# Nanobody design against 2-hydroxychromene-2-carboxylate isomerase

Target, the isomerase from Actinomycetota (possibly a single domain): MAATLYFDLGSPYVYLAVERLARFDLGDVRLRPVSLGALFKYTGRSSWGLGPDREGGMAEVERRAAEYGLPPVRWPEGWPGNYLRANRACVAAEEAGRLEPFVTTALRLAFVEGADLGGEEAYLEAARLVGLDPEAVRVRIEEQELKDRLREYTDAAHASGVVGVPTVQVGETLFWGDDRLEAAAAAANSSNKGEN

Starting nanobody: QVQLQESGGGLVQAGDSLRLSCTTSGSTSGIYEMGWFRQAPGEEREFGASIFVFGNTNYADSVKGRFTISRDNAKNTVYLQMNSLKAEDTAVYYCAASLPLRIRPLYYFDYWGQGTQVTVSS

This is the structural model for those sequences.
């Protein structure tokens, strides 16, 4: 059964999930960019990075990164910021058939090297590294069609019950969190049981 | 394709310094990480140091404080400055590069050089 991973490049938990994807038999995973800021607005929530849970949340991300064998997290200065343009760059990368390497590269620039994906330098460098033309990406992400498409992706995800990222969808079941990949893989494999 | 060419190896005495170079050629624009590994006789290849595209560096504990990795993007060259060399540093040193073409584990390296011998005598 195919799975969809909903993500926003500003999320450190998305970074943790993406780095672990290959460890699980989820089949081909469709990556779908959404706006976490819009999801927060729709659900009346706010980022833990802007509230009293910031220090504890950052420590937990760092603890999980170490547990997973990843480099020490280097937090972007000014995190969390506005990642709408970076997420639209994901849509542009999708159009060019480079979404998976673009997402992985951008998250590593952000959370391994501390680059600010709210600024164009970081997400355009991710584009260049994966073989996209940075200037074409800069132009494309400001076009109304791409703005509308990210909004449509976000609204469709929310209509399916997605309220946060990372969320893996297997059929109609949602698994919210980087620590739910095991359960998502089990669900994907159990749906194949009855086809013998 | 990326080609890697190491240079600067040789025979030195304990306490000496040596600088290794790794020049890259071919399709180098997508290189995300460059690293140095080493392999002593009869041992497995061991991570030494790496440098990421924005300059973040990592070092194995065995070389921290003695080795420094650096990059000259204009020359497509990565350096390993090795100071206070010990007999235990005797190994073949390999340059490696990784590209972000697929989801891969961090520290996975796609391309390797032929290696350069470093021998430290007492």
């Amino acid at each position: 059964m195919a799975a969809t991973l909903y993500f926003d490049l500003g999320s450190p938990y998305v970074y943790l999930a993406v780095e672990r994807l290959a460890r699980f038999d989820l089949g081909d995973v469709r990556l779908r960019p959404v706006s976490l800021g819009a999801l927060f607005k729709y659900t009346g929530r706010s980022s833990w990075g802007l509230g009293p849970d910031r220090e504890g949340g950052m420590a937990e991300v760092e603890r999980r990164a170490a547990e997973y064998g990843l480099p020490p997290v280097r937090w972007p200065e000014g995190w969390p910021g506005n990642y709408l343009r970076a997420n639209r760059a994901c849509v542009a990368a999708e159009e060019a058939g480079r979404l998976e390497p673009f997402v992985t590269t951008a998250l590593r620039l952000a959370f391994v090297e501390g680059a600010d994906l709210g600024g164009e330098e970081a997400y355009l460098e991710a584009a260049r590294l994966v073989g996209l033309d940075p200037e074409a990406v800069r132009v494309r992400i400001e076009e109304q069609e791409l703005k509308d498409r990210l909004r449509e992706y976000t609204d469709a995800a929310h209509a399916s019950g997605v309220v946060g990222v990372p969320t893996v969808q297997v059929g109609e079941t949602l698994f919210w969190g980087d620590d739910r990949l095991e359960a998502a893989a089990a669900a994907a494999n159990s749906s194949n049981k009855g086809e013998n | 394709q990326v080609q890697l060419q190491e240079s600067g190896g040789g025979l030195v005495q304990a306490g000496d310094s040596l600088r290794l170079s790794c020049t890259t050629s071919g399709s180098t624009s997508g290189i995300y990480e460059m690293g140095w590994f080493r392999q002593a006789p009869g041992e497995e290849r061991e991570f030494g140091a790496s440098i990421f595209v924005f300059g973040n560096t990592n070092y194995a504990d065995s070389v921290k404080g003695r080795f420094t990795i650096s990059r000259d993007n204009a020359k497509n060259t990565v350096y390993l400055q090795m100071n206070s060399l010990k007999a235990e540093d005797t190994a073949v040193y390999y340059c490696a590069a990784s590209l972000p073409l697929r989801i891969r584990p961090l520290y996975y390296f796609d391309y390797w050089g032929q290696g350069t011998q470093v021998t430290v005598s007492s």

The site is largely helical, with loops alongside. The binder's CDR2 lies against target residues L109, V112 and E113, its CDR3 reaches P71, E100, R108 and L129, and its CDR1 touches R108 and R128. Numbering is sequential along each chain, with no antibody scheme applied.

All structures and outcomes here are model predictions, and none comes from an experiment. Each round changes the baseline, the best design so far.

## Round 1: F52L, N56T and L106R

The changes are F to L at position 52, N to T at 56 and L to R at 106. F52 packs on the target's V112 and E113, N56 hydrogen-bonds to those and R74, and L106 rests on E19, P71 and R108.

Predicted consequence of the trio: preserved binding, so the baseline stays. L52 keeps the same partners, and T56 holds R74 and E113 but loses V112. R106 lies on L70 and P71, near the like charge of R108. New CDR3 packing on V18, L21 and A22 may offset that repulsion.

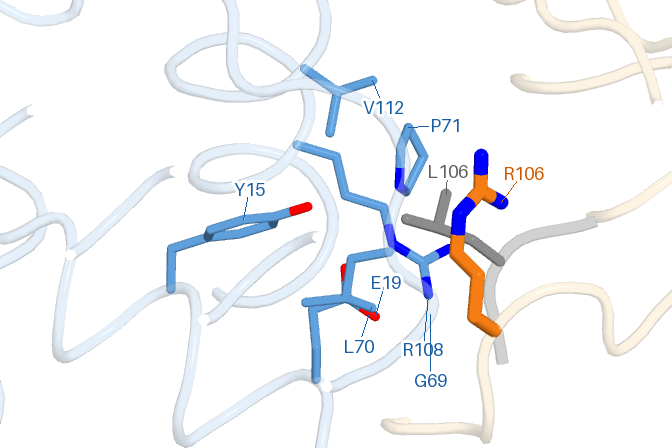
L to R at position 106 beside target E19, P71 and R108, with the old side chain gray, the new one orange and target residues blue. Throughout, dashed lines are the polar contacts of just the one model drawn; a bond that most other predictions lack is treated as absent in the text.

## Round 2: N58Y

N to Y at position 58 replaces a CDR2 residue that has no lasting contact with the target.

Scoring the change suggests poorer binding, and it is dropped. Y58 packs on the target's P71, P72 and V112 and hydrogen-bonds to the V112 backbone. These contacts look favorable and do not explain the loss.

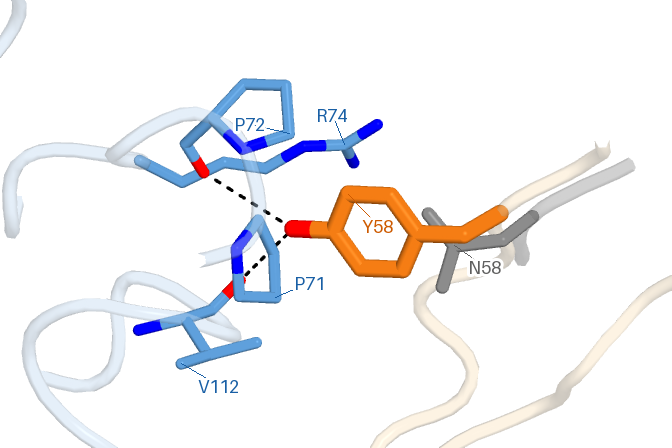
N to Y at position 58, with target P71, P72, R74 and V112.

## Round 3: N58Y, R102G and L106I

N to Y at position 58 comes with R to G at 102 and L to I at 106. Neither N58 nor R102 holds the target steadily, while L106 touches its E19, P71 and R108.

As far as predicted binding goes, the combination is beneficial and becomes the baseline. Y58 sits as in round 2, G102 grazes the target's P101 and T104, I106 keeps P71 and R108, and the binder's I103 gains L21. Since Y58 alone fares worse, the CDR3 changes probably matter, perhaps by letting the loop settle differently.

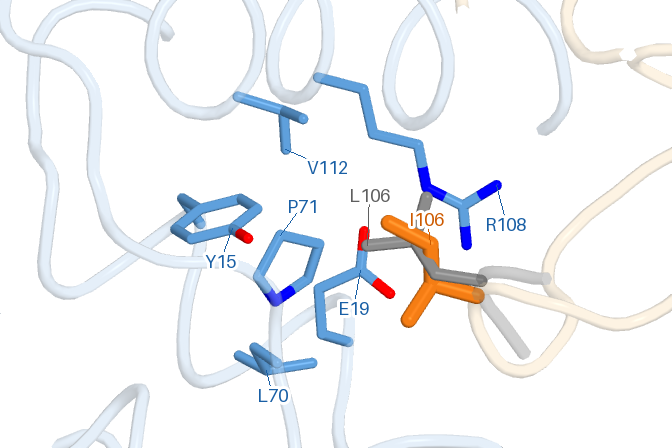
L to I at position 106, with target E19, P71 and R108.

## Round 4: F54L

F to L at position 54 alters a CDR2 residue that packs on the target's L109, E113, A115 and E125, its backbone bonded to E113.

The variant behaves as an improved binder in the model and is carried forward. L54 keeps L109, E113 and the backbone bond, giving up A115 and E125. An aliphatic chain may fit here more easily than a rigid ring.

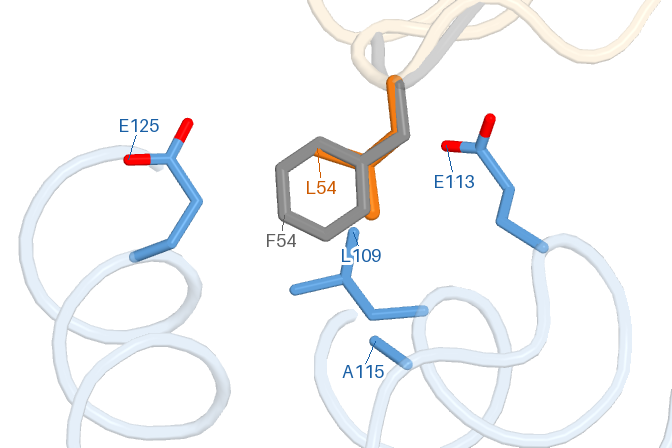
F to L at position 54, with target L109, E113, A115 and E125.

## Round 5: F52R

F to R at position 52 puts a charge where a ring lies against the target's V112 and E113.

Predicted binding is flat against the baseline, which stands. R52 forms a salt bridge with E113 and the binder's Y32 also bonds to it, but V112 packing goes, as do backbone bonds from binder positions 53 to 55 to E113. Gains and losses seem to cancel.

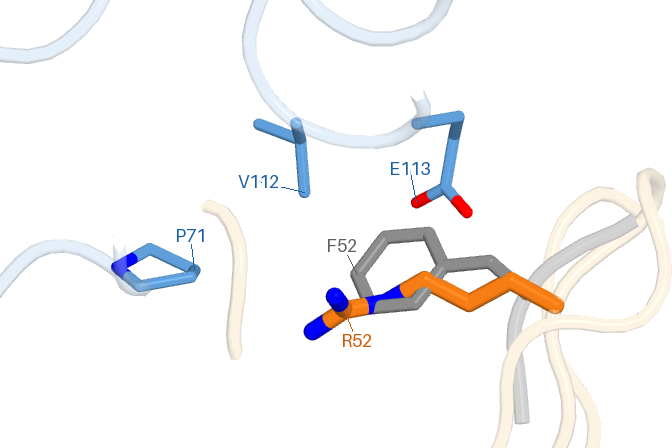
F to R at position 52, with target P71, V112 and E113.

## Round 6: Y58H

Y to H at position 58 shrinks a ring that, in this baseline, rests on the target's P72.

The expected consequence is preserved binding, and Y58 stays. H58 packs on the neighboring P71 instead, suggesting that either ring can lie against these prolines.

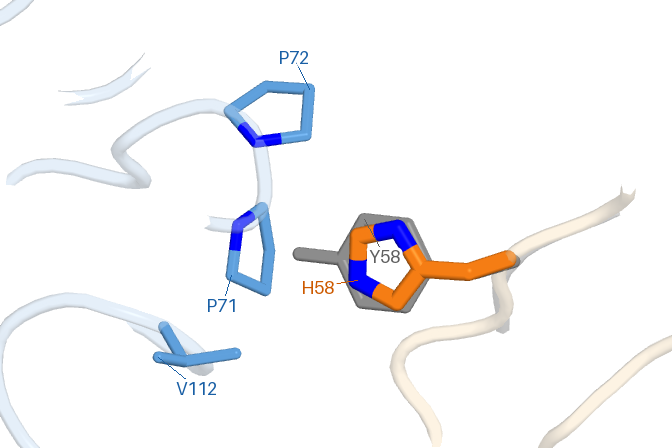
Y to H at position 58, with target P71, P72 and V112.

## Round 7: I31V, L54T and G102I

The changes are I to V at position 31, L to T at 54 and G to I at 102. I31 brushes the target's L129, L54 holds L109 and E113, and G102 skims P101 and T104.

Scoring the set suggests far poorer binding, and it is discarded. The model cannot place the binder reliably, so no new contacts can be read. Lost packing at 54 or crowding at 102 is plausible, but neither is isolated.

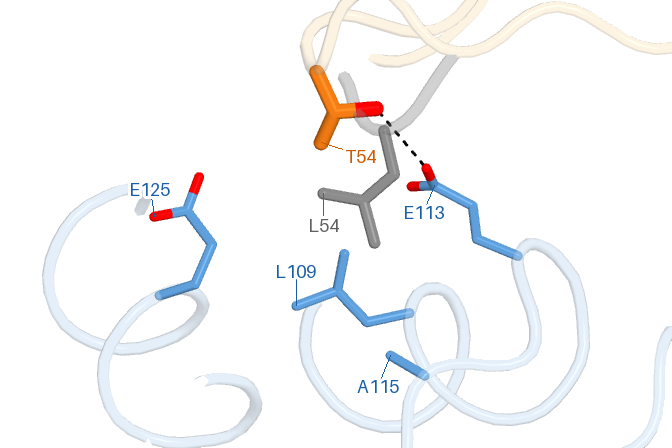
L to T at position 54, with target L109, E113, A115 and E125.

## Round 8: L54K, L101M and Y107K

This round combines L to K at position 54, L to M at 101 and Y to K at 107. L54 lies on the target's L109 and E113, L101 lightly touches P101, and Y107 packs on P71.

For predicted binding, the combination is strongly detrimental and is not kept. No trustworthy pose emerges. Charged lysines may replace useful nonpolar packing, though no single change can be blamed.

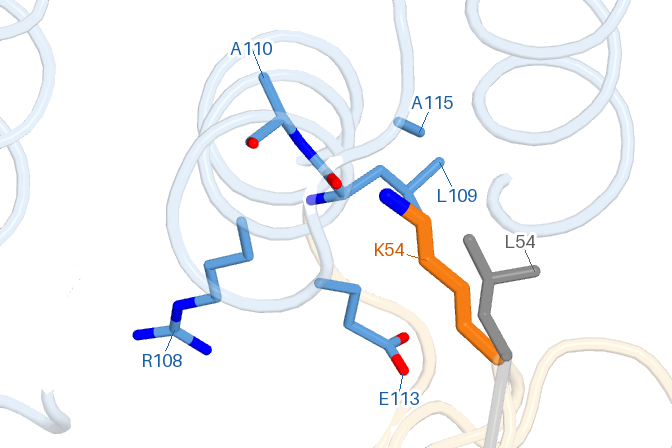
L to K at position 54, laid onto the earlier design's pose, with target R108, L109, E113 and A115.

## Round 9: E33Q

E to Q at position 33 removes a negative charge from a CDR1 residue with no steady target partner.

The variant is modelled as an improved binder and becomes the baseline. Q33 makes no steady contact either, so contacts do not explain the gain. Weaker long-range repulsion from acidic target residues is one possibility.

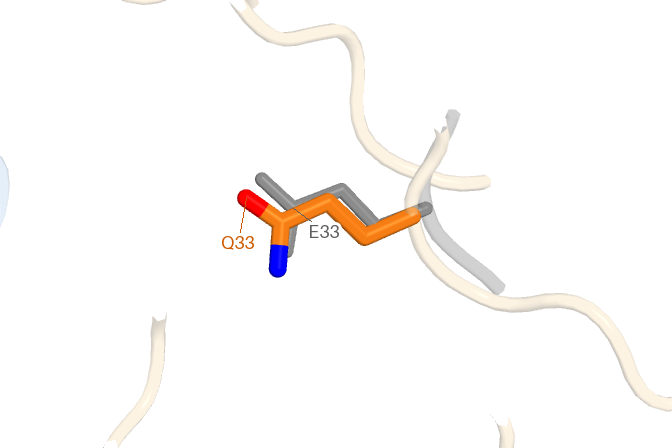
E to Q at position 33, with no target residue close enough to be drawn.

## Round 10: P100S

P to S at position 100 changes a CDR3 residue that sits on the target's L129 and V130.

Computed binding is level with the baseline, and P100 remains. S100 hydrogen-bonds to the target's T105, which may make up for the lost hydrophobic packing.

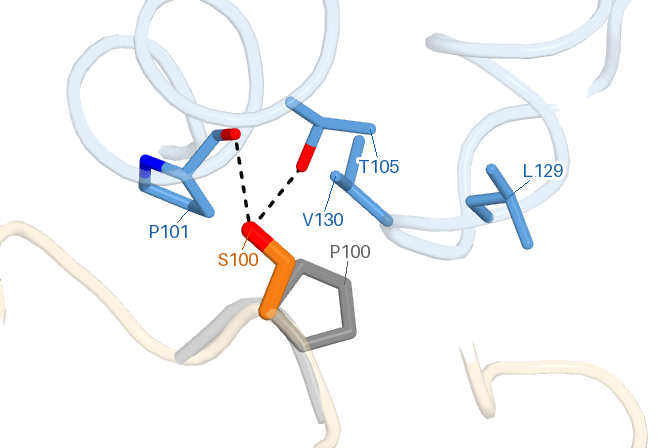
P to S at position 100, with target P101, T105, L129 and V130.

## Round 11: I106L

I to L at position 106 restores the starting residue where isoleucine contacts the target's P71 and R108.

The predicted consequence is preserved binding, so I106 stays. L106 has the same partners. This hints that round 3 owes more to G102 than to I106, although G102 is never tried alone.

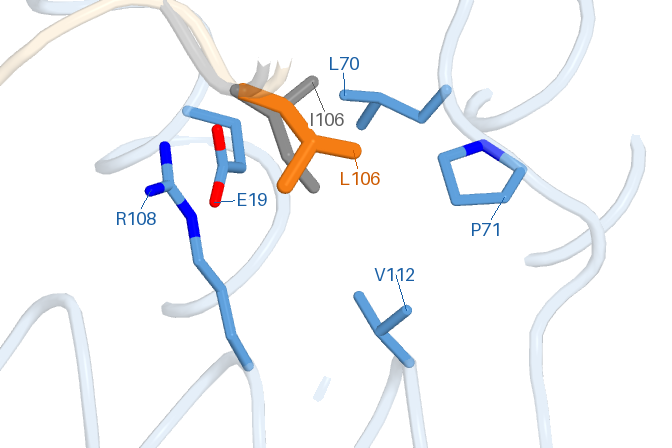
I to L at position 106, with target E19, P71 and R108.

## Round 12: Y107F

Y to F at position 107 removes the hydroxyl from a ring lying on the target's P71.

Scoring the change suggests better binding, and it is adopted. F107 keeps P71, while the binder's Y32 loses a hydrogen bond to R108. The contacts offer no clear reason, though a less polar ring may suit the proline surface.

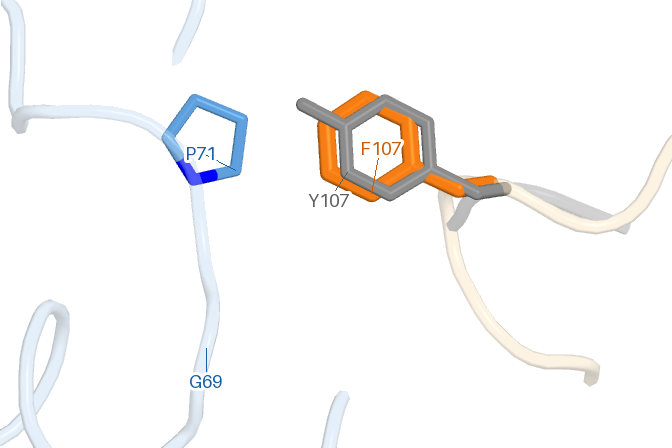
Y to F at position 107, with target G69 and P71.

## Round 13: L54R

L to R at position 54 lengthens and charges the side chain that meets the target's L109 and E113.

As far as predicted binding goes, the change is neutral, and L54 stays. R54 retains those contacts, reaches A115 and forms a salt bridge with E125. The cost of ordering and desolvating arginine may absorb that gain.

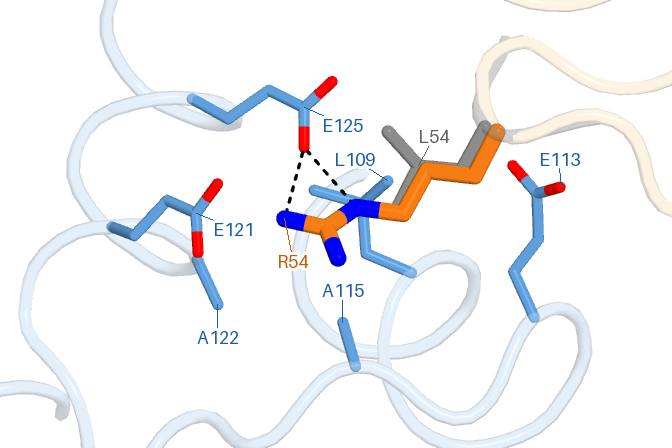
L to R at position 54, with target L109, E113, A115 and E125.

## Round 14: L54H

H replaces L at position 54, putting a polar ring in place of the leucine on the target's L109 and E113.

The variant behaves as a compromised binder in the model and is dropped. H54 keeps both contacts and adds a hydrogen bond to E125. Like phenylalanine, it trails leucine, which suggests that rings fit this spot less well.

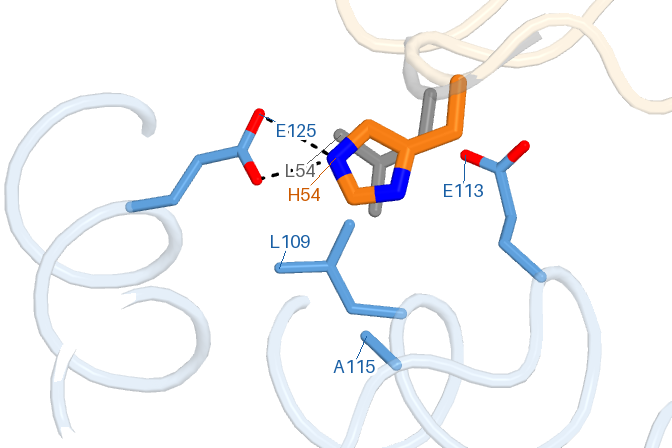
L to H at position 54, with target L109, E113, A115 and E125.

## Round 15: S29A

S to A at position 29 trims a CDR1 residue whose backbone hydrogen-bonds to the target's R128.

Predicted binding is flat, and the baseline holds. A29 keeps the bond, so the hydroxyl appears dispensable. Elsewhere, the binder's Y32 regains its bond to R108 and I103 loses touch with L31.

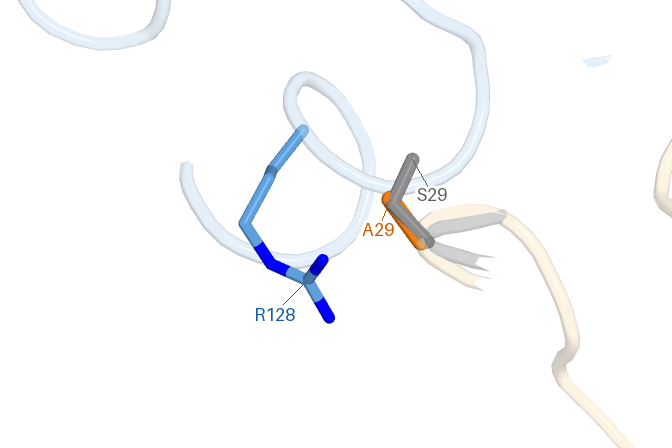
S to A at position 29, with target R128.

## Round 16: L54I

L to I at position 54 moves the branch point of the side chain packed on the target's L109 and E113.

The computed consequence is preserved binding, and L54 is retained. I54 makes the same contacts, backbone bond included, so either aliphatic shape seems to fit.

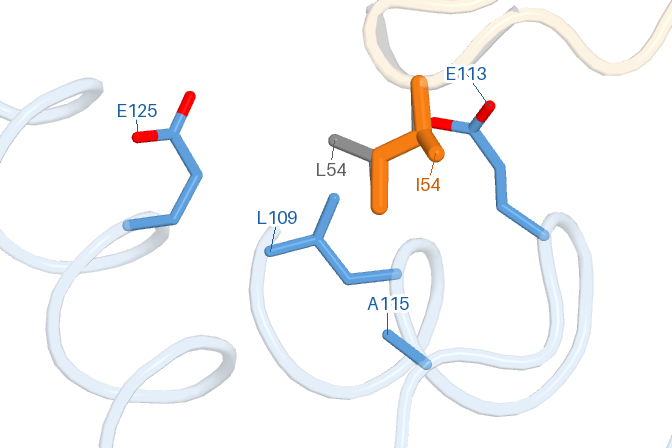
L to I at position 54, with target L109, E113, A115 and E125.

## The best design and what the target favors

The best design, from round 12, carries Q33, L54, Y58, G102, I106 and F107. It is predicted to bind far better than the start, with a confidently modelled interface.

Final sequence: QVQLQESGGGLVQAGDSLRLSCTTSGSTSGIYQMGWFRQAPGEEREFGASIFVLGNTYYADSVKGRFTISRDNAKNTVYLQMNSLKAEDTAVYYCAASLPLGIRPIFYFDYWGQGTQVTVSS

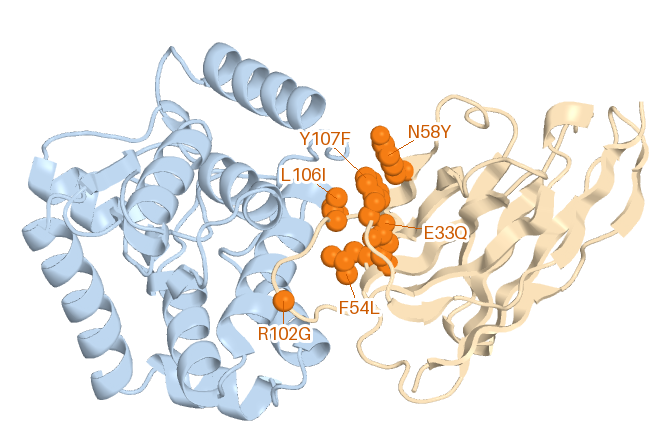
The final complex, target pale blue and binder pale orange, with side chains that differ from the start as orange spheres.

The predictions favor a CDR2 whose backbone, at positions 53 to 56, hydrogen-bonds to the target's E113, with N56 also holding R74. Position 54 does best with leucine, isoleucine or arginine against L109. Position 58 accepts tyrosine or histidine beside P71 and P72, though tyrosine alone is a predicted loss in the starting design.

In CDR3, the favored design places I103 on the target's L21, L31 and E100, isoleucine or leucine at 106 on P71 and R108, and phenylalanine at 107 on P71. Glycine at 102 belongs to an improved combination, and position 100 takes proline or serine. In CDR1, glutamine is preferred to glutamate at 33.

The predictions argue against aromatic rings at 54 and against the combinations of rounds 7 and 8. New salt bridges to the target's E113 or E125 bring no net predicted gain.